The target is a peptidase C39-like domain-containing protein from Alphaproteobacteria: MPLYTHDQSPVGQKACGASCILCAANELGVRNGPITDPDAAAMWQRIWKGPQDESLISRVASELARLRLTAVIIQDKSKTSSLRQGQLSSVFEPAYQAFKADVKNVVTWDKRPGPNAFLDSDFDSFARVMLVVSLANGLTHWVLARRYNGAIQVMNPDGGTDTVEQNLVNWMNGPPVPRTIGNVDYVFTGIALSVTRTPR

The starting binder is a nanobody, numbered sequentially along its chain rather than by an antibody scheme: QVQLAESGGGLVQPGGSLRLSCSASGGTDGLYGMGWYRQAPGKQRELVASIYLRSDEFTNYADSVKGRFTISRDNVEKRVYLEMNNLKPEDTAVYYCNAVDDDANYWGQGTQVTVSS

Co-folded model of the target and the binder:
Amino acid sequence: MPLYTHDQSPVGQKACGASCILCAANELGVRNGPITDPDAAAMWQRIWKGPQDESLISRVASELARLRLTAVIIQDKSKTSSLRQGQLSSVFEPAYQAFKADVKNVVTWDKRPGPNAFLDSDFDSFARVMLVVSLANGLTHWVLARRYNGAIQVMNPDGGTDTVEQNLVNWMNGPPVPRTIGNVDYVFTGIALSVTRTPR
Amino acid sequence: QVQLAESGGGLVQPGGSLRLSCSASGGTDGLYGMGWYRQAPGKQRELVASIYLRSDEFTNYADSVKGRFTISRDNVEKRVYLEMNNLKPEDTAVYYCNAVDDDANYWGQGTQVTVSS
Repeated sequence: MPLYTHDQSPVGQKACGASCILCAANELGVRNGPITDPDAAAMWQRIWKGPQDESLISRVASELARLRLTAVIIQDKSKTSSLRQGQLSSVFEPAYQAFKADVKNVVTWDKRPGPNAFLDSDFDSFARVMLVVSLANGLTHWVLARRYNGAIQVMNPDGGTDTVEQNLVNWMNGPPVPRTIGNVDYVFTGIALSVTRTPR
Repeated sequence: QVQLAESGGGLVQPGGSLRLSCSASGGTDGLYGMGWYRQAPGKQRELVASIYLRSDEFTNYADSVKGRFTISRDNVEKRVYLEMNNLKPEDTAVYYCNAVDDDANYWGQGTQVTVSS
């Protein structure tokens, strides 16, 4: 399957989830045609909560379901909790509280005890994995990870880049420390959405 | 390849302090992150604290240990420390050192910390 990219910049700094959904939908064959900035803006309006919050996971899951895609949350809770206390805590804490309230409404959850909550097989050719990452300033961001030609590649909506990320799973399972993806440093939050086609 | 050795565990009374040490050996130039996990009986292994080894110091802590535990590093020796203060009975666990490079995650064998009156 071909890979797709989308640069969120003309749409908005918080439109990263919309870019990831549209790329995943095209790559999984449930959507056709180019990914345009108006498409991303419309998607963003459907998944965004209020001026201070990032896109809601429950709304992301609902939009994926409308596209006949299934989303499963994979979480290492202790990694997520650690970001609340470190150098990112003042900005990350409000986002985490919003996430915590939101996931009470999510019907599909794959709770995996650490360590090694994330598997190389999570990136099988039929899966698209939306990662929740954190910027150095504590704001959350979405990137889209998936296997292509044997390697995991990450589409970063900040610039619309797509980079080969060797050993990404080691970083996802390791102690939460920065990794550069597309010239931007991120920390993995322990939260990912596995996206697949909904069986008929 | 990379080997991790923990030390500093033991028995301590509530309110007491311990300092854990973890040293890394065997091809450590690629390590970029280290941290501490703990596992109490019947519970999942949980992240306690993490520290970045490359450029500027970057640390994270579990909510339950914030303000009581401090992680620090010696980048030359590839060693990390966990200073544990005001220890509580719920801190009782096996504490594991964890490290990451481009090849793998590495784990130590663990050191027991017991907080009991």

The site centers on a target loop, P175 to P178, and the preceding stretch from N167 to N173. In the starting model, the binder's CDR1 and CDR2 meet the loop, CDR3 reaches P175 and the asparagines, and the framework lies against target S78, S82, Q85, P113 and P115. All structures and binding effects described here are computed, with none measured. Each mutant changes binder residues in the incumbent, the best design so far, and is compared with it.

## Mutant 1: G33I

Binder G33, in CDR1, only grazes target P175 and V177. If G33I is engineered into this binder, the target is predicted to find it a far looser partner. No reliable complex emerges, perhaps because a branched side chain has no room so close to the loop. The starting design remains the incumbent.

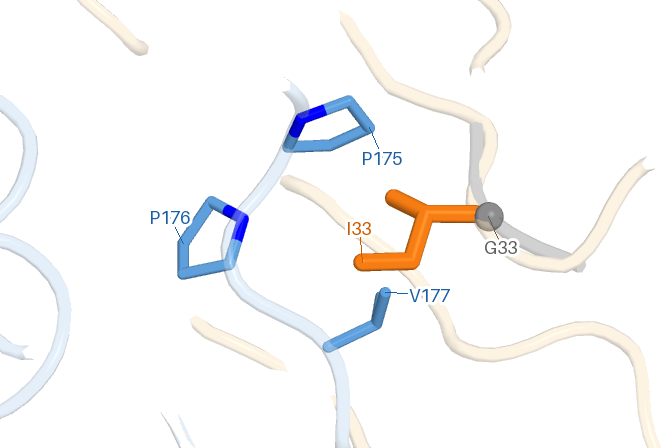
G33I is superposed near target P175, P176 and V177, with the old side chain gray, the new one orange and target residues blue. Throughout, dashed lines are the polar contacts of just the one model drawn; the text follows the consensus of the predictions, so the two can differ.

## Mutant 2: N105Y

Binder N105, in CDR3, hydrogen-bonds to the backbone of target N170 and rests against N173. In our computational screen, N105Y is predicted to strengthen binding, and it becomes the incumbent.

The tyrosine keeps target N173 and reaches N116 with a hydrogen bond. Elsewhere, binder Y37 gains a hydrogen bond to target K79, binder L47 pairs backbones with target S78, and binder F58 trades target L88 for V177. Binder N60 loses target S82 and P176. The benefit may owe as much to this resettling as to the ring.

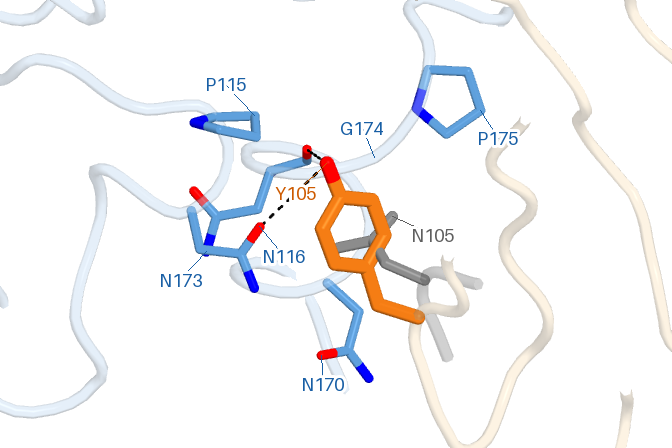
N105Y is shown with target N116, N170 and N173.

## Mutant 3: Y52D/V100I

Binder Y52, in CDR2, lies against target V177 and P178, while V100, in CDR3, meets target N170 and P175. With Y52D/V100I, the modelled binder grips the target better, and both mutations are carried forward.

Both new residues keep the same partners, so the contacts do not explain the gain. Isoleucine may fill the space beside target P175 more fully, but neither mutation is tested alone.

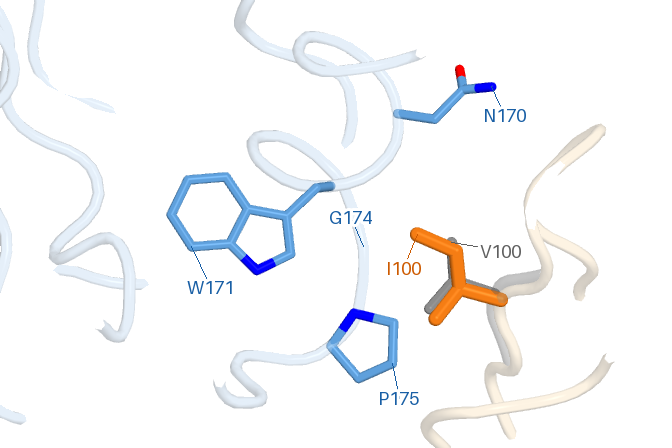
V100I is shown with target N170, W171 and P175.

## Mutant 4: D52I/D102G

Binder D52 sits against target V177 and P178, and the backbone of binder D102 hydrogen-bonds to target N167. The short version for D52I/D102G: likely much worse binding. The model finds no dependable placement, and the incumbent stays. Glycine could make CDR3 too flexible, or isoleucine could fit poorly at 52.

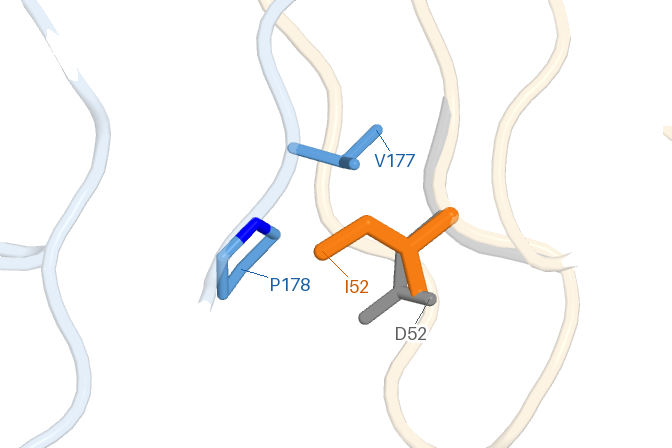
D52I is superposed beside target V177 and P178.

## Mutant 5: G33F/N98D

Binder G33 skims target P175 and V177, and binder N98, in CDR3, rests on that same proline. The G33F/N98D variant's predicted grip on the target is far looser than before. It has no convincing docked structure and is dropped. A bulky ring at 33 could crowd the loop, while a charge at 98 may be costly to bury against proline.

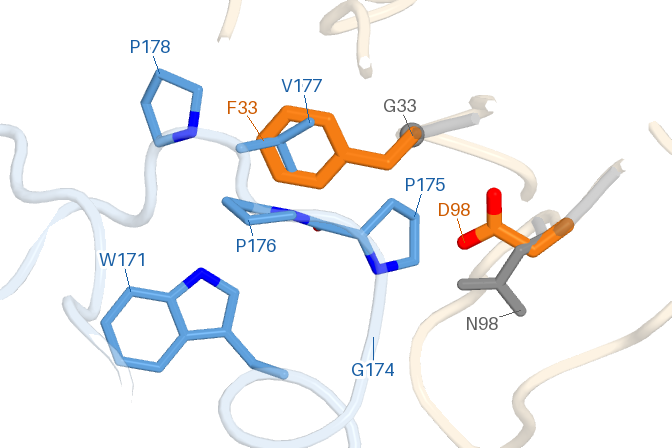
G33F/N98D is superposed near target P175, P176 and V177.

## Mutant 6: Y105H

Binder Y105 hydrogen-bonds to target N116 and also touches N170 and N173. If Y105H is engineered into this binder, the target is expected to find it a much looser partner, so tyrosine stays.

The nanobody docks differently, with H105 hydrogen-bonding to target E93 and the backbone of R84. Histidine may be unable to support the original arrangement, though the contacts do not show why.

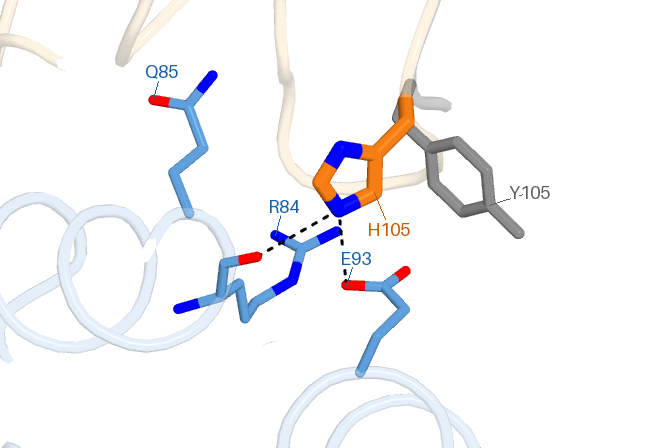
Y105H is shown in an overlay with target R84, Q85 and E93.

## Mutant 7: S50D/I100D

Binder S50, in CDR2, nestles against target P175 and P176 and hydrogen-bonds to the P176 backbone. Binder I100 covers target N170 and P175. In our computational screen, S50D/I100D is predicted to weaken binding sharply, and the incumbent holds.

The binder shifts to another pose, where D100 forms salt bridges with target K77 and K111, and D50 just brushes K111. The prolines offer no countercharge, so the original site probably cannot compensate the carboxylates for losing water.

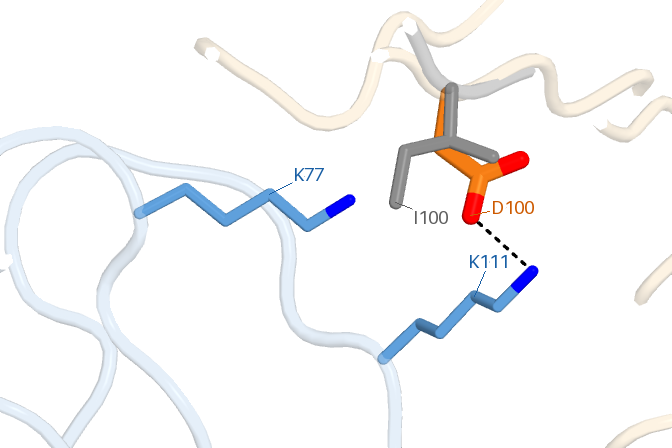
I100D is shown in an overlay with target K77 and K111.

## Mutant 8: R54K/D102T/D103T/Y105W

Binder R54, in CDR2, has no consistent partner. The backbones of binder D102 and D103 hydrogen-bond to target N167 and N170 respectively, and binder Y105 spans target N116, N170 and N173. With R54K/D102T/D103T/Y105W, the binder is predicted to grip the target far worse. No trustworthy complex forms, and none of the mutations is kept. Branched threonines could reshape CDR3, or tryptophan could be too large.

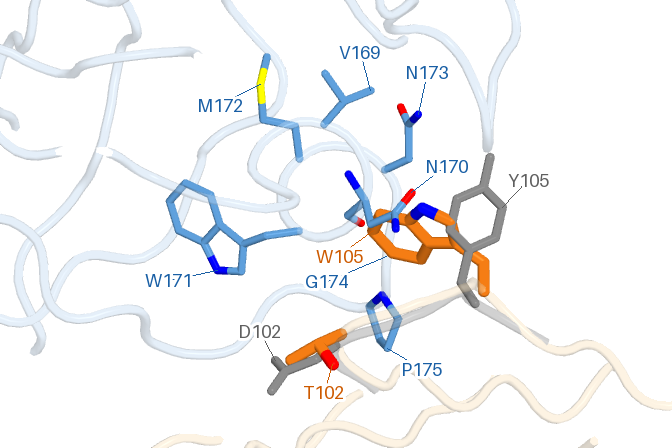
Y105W and D102T are superposed near target N170, N173 and P175.

## Mutant 9: N98L

Binder N98 lies against target P175. The short version for N98L: likely far worse binding. The model cannot place this mutant with confidence, so asparagine stays. Although leucine seems a natural match for a proline ring, this position may need asparagine's compact shape or its neutral, hydrogen-bonding amide.

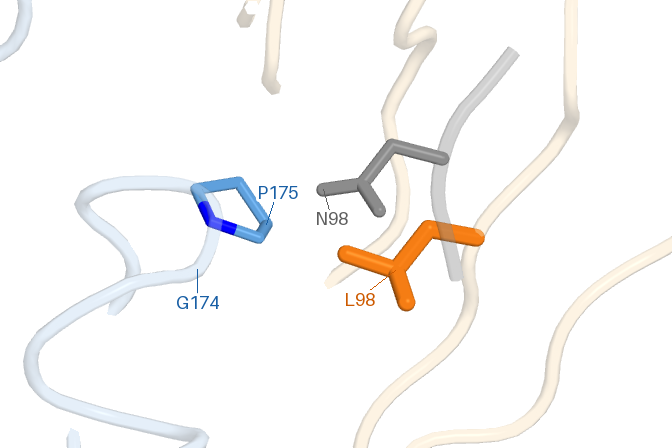
N98L is shown with target G174 and P175.

## Mutant 10: Y32M/I51V/A99L/I100F

Binder Y32 leans on target V177, which binder I51 only grazes. Binder A99 has a faint contact with target P175, and I100 meets both that proline and N170. The Y32M/I51V/A99L/I100F variant's computed grip is much looser than before. Its placement is uncertain, and it is set aside. Added bulk at 99 and 100 may overfill the space around the proline, though losing the tyrosine could also matter.

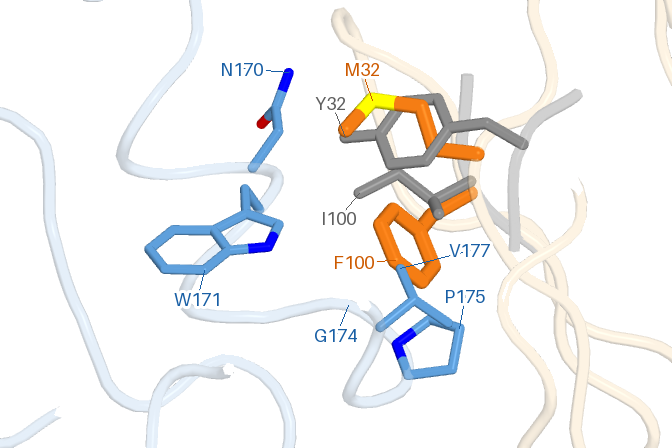
I100F and Y32M are superposed near target N170, W171, P175 and V177.

## Mutant 11: G33V/G35M

Both CDR1 glycines lightly touch target P175, and G33 also skims V177. If G33V/G35M is engineered into this binder, the target is predicted to find it a far looser partner. No credible pose appears, and the glycines stay. Their sparse contacts may reflect clearance that the target loop needs.

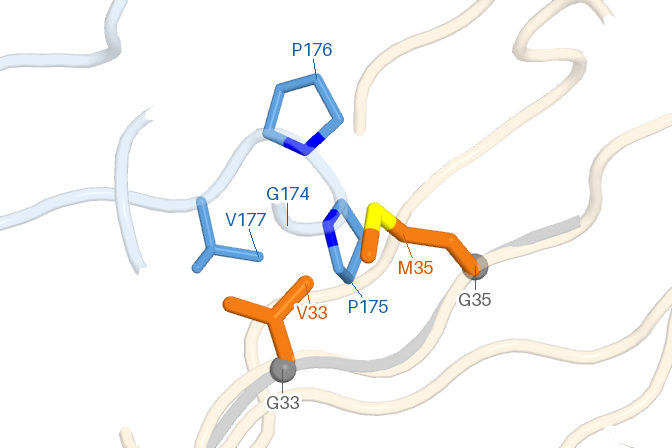
G33V/G35M is superposed near target P175, P176 and V177.

## Mutant 12: Y32R/G33R/D103N/Y105H

Binder Y32 and G33 face target V177, binder D103 bonds through its backbone to target N170, and binder Y105 contacts target N116, N170 and N173. In our computational screen, Y32R/G33R/D103N/Y105H is predicted to weaken binding greatly. The model settles on no clear complex, and the incumbent stands. Y105H is already unfavorable alone, and long, charged arginines probably suit the nonpolar loop poorly.

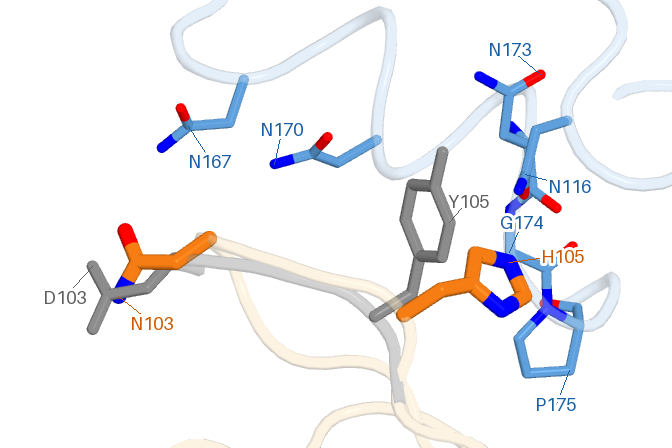
Y105H and D103N are superposed near target N116, N167, N170 and N173.

## Mutant 13: I51V

Binder I51, in CDR2, makes only glancing contact with target V177. With I51V, the modelled binder grips the target about the same, and the mutation is not adopted. Valine keeps that marginal contact, suggesting that the missing methyl group does little at the interface. This mutation is therefore unlikely to explain mutant 10 by itself.

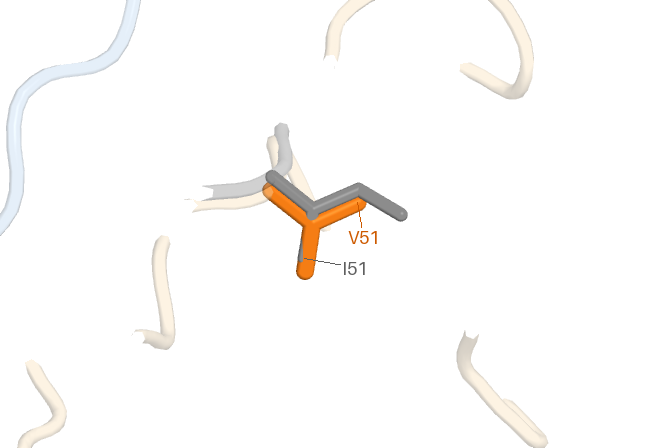
I51V is shown with no target residue close enough to be drawn.

## Mutant 14: D52S/F58G

Binder D52 and F58, both in CDR2, lie against target V177 and P178, and F58 extends to V187. The short version for D52S/F58G: likely much worse binding. There is no reliable docking, and both are discarded. Removing the ring plausibly uncovers a hydrophobic patch, although the serine's share is unknown.

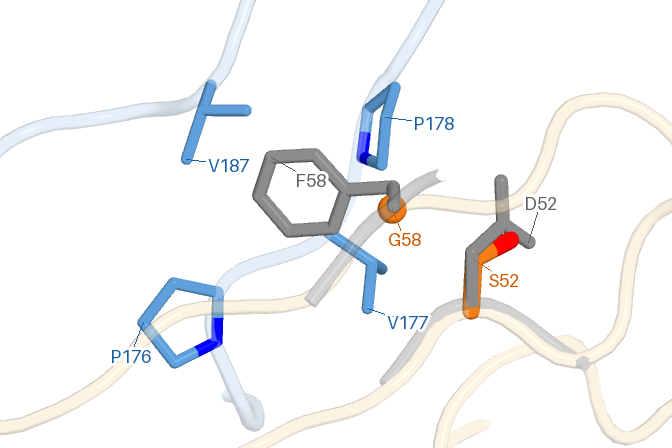
F58G and D52S are superposed near target V177, P178 and V187.

## Mutant 15: I51V/Y105Q

Binder I51 grazes target V177, while binder Y105 hydrogen-bonds to target N116 and rests on N170 and N173. The I51V/Y105Q variant's predicted grip is no tighter or looser than before, so the incumbent remains.

V51 stays peripheral. Q105 keeps the hydrogen bond to target N116, bonds through its own backbone to N170, bonds to the N173 backbone and touches G174. Binder D101 replaces D103 as a backbone partner of target N170. Since I51V alone is neutral, an amide's polar contacts can apparently stand in for the ring.

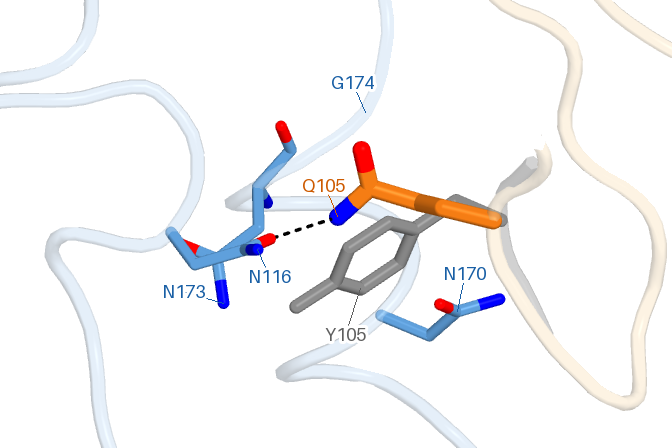
Y105Q is shown with target N116, N170, N173 and G174.

## Mutant 16: L31I/E57S/D103S/Y105N

Binder L31 and E57, in CDR1 and CDR2, have no lasting target contacts. Binder D103 bonds through its backbone to target N170, and binder Y105 meets target N116, N170 and N173. If L31I/E57S/D103S/Y105N is engineered into this binder, the target is expected to find it a tighter partner. This mutant becomes the incumbent.

I31 and S57 still lack steady partners, and S103 only brushes target N170. The restored N105 hydrogen-bonds to N170 through both backbone and side chain, and binder D101 gains a backbone bond to it. This network may explain the gain, but no mutation is isolated. Given mutant 2, the best residue at 105 seems to depend on the surrounding sequence.

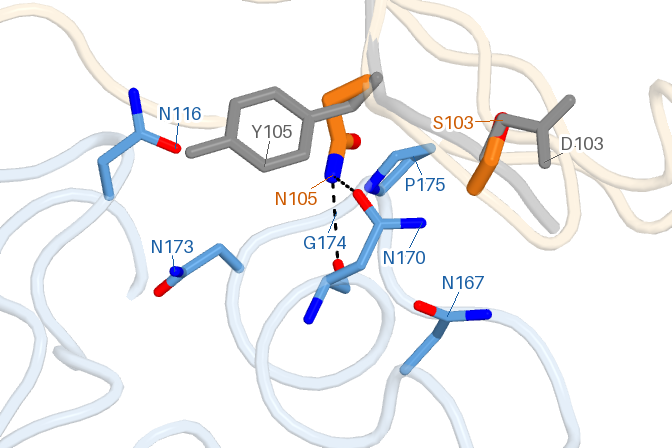
Y105N and D103S are shown with target N116, N167, N170 and N173.

## Mutant 17: G33N/D52E/F58T/D101E

Binder G33 skims target P175 and V177. Binder D52 and F58 cover target V177 and P178, with F58 also on V187, and the backbone of binder D101 bonds to target N170. In our computational screen, G33N/D52E/F58T/D101E is predicted to weaken binding severely. It yields no dependable structure and is not kept. Filling position 33 and losing the ring at 58 are both plausible causes.

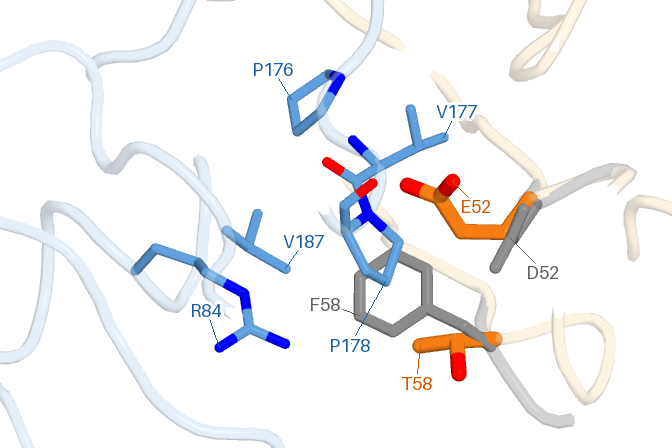
F58T and D52E are superposed near target V177, P178 and V187.

## Mutant 18: M34D/R54H

Binder M34, in CDR1, lightly touches target P175, and binder R54 now hydrogen-bonds to the backbone of target P178. With M34D/R54H, the binder is predicted to grip the target far worse. Its docking is unresolved, and the incumbent stays. Residue 34 usually points into a nanobody's core, where a charge could disturb the fold, and histidine may be too short to reach target P178.

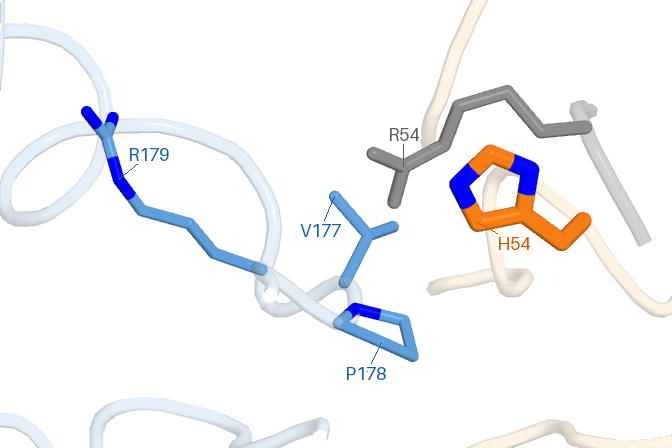
R54H is superposed near target V177, P178 and R179.

## What this target wants

The best design overall is mutant 16, which differs from the start by L31I/Y52D/E57S/V100I/D103S. It has a confidently modelled interface and is predicted to bind far better than the starting nanobody.

Its sequence is: QVQLAESGGGLVQPGGSLRLSCSASGGTDGIYGMGWYRQAPGKQRELVASIDLRSDSFTNYADSVKGRFTISRDNVEKRVYLEMNNLKPEDTAVYYCNAIDDSANYWGQGTQVTVSS

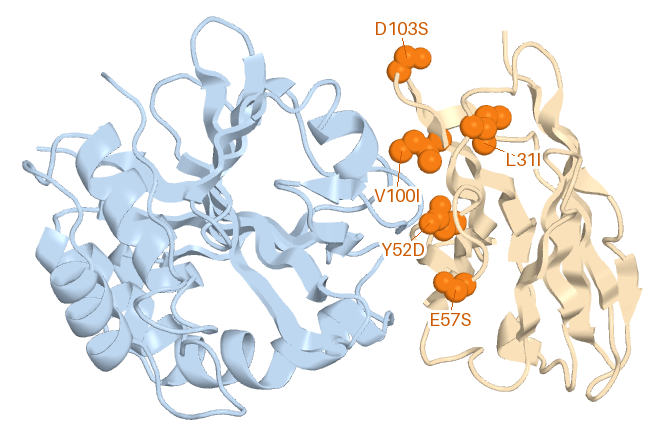
The whole final complex is shown with the target pale blue, the binder pale orange and side chains that differ from the start as orange spheres.

The predictions favor a close, uncharged fit around target P175 and P176. On the binder, that means glycine at 33 and probably 35, a small hydrogen-bonding serine at 50, asparagine at 98 and a medium aliphatic residue at 100, where isoleucine also reaches target W171. Along target V177, P178 and V187, they favor keeping the binder's aromatic Y32 and F58, with D52 alongside and R54 reaching the target backbone. Many of these preferences rest on combined mutations.

Target N167 and N170 call for hydrogen bonds, supplied by the backbones of binder D101 and D102 and by N105. Tyrosine and glutamine are also workable at 105. The binder framework completes the interface, with Y37 and L47 at target S78 and K79, and Q44, R45 and W107 at target K77, P113 and P115.

The models argue against any added side chain at binder position 33, leucine at 98 and histidine at 105. More tentatively, they disfavor extra bulk or charge facing target P175 and loss of the ring at binder position 58.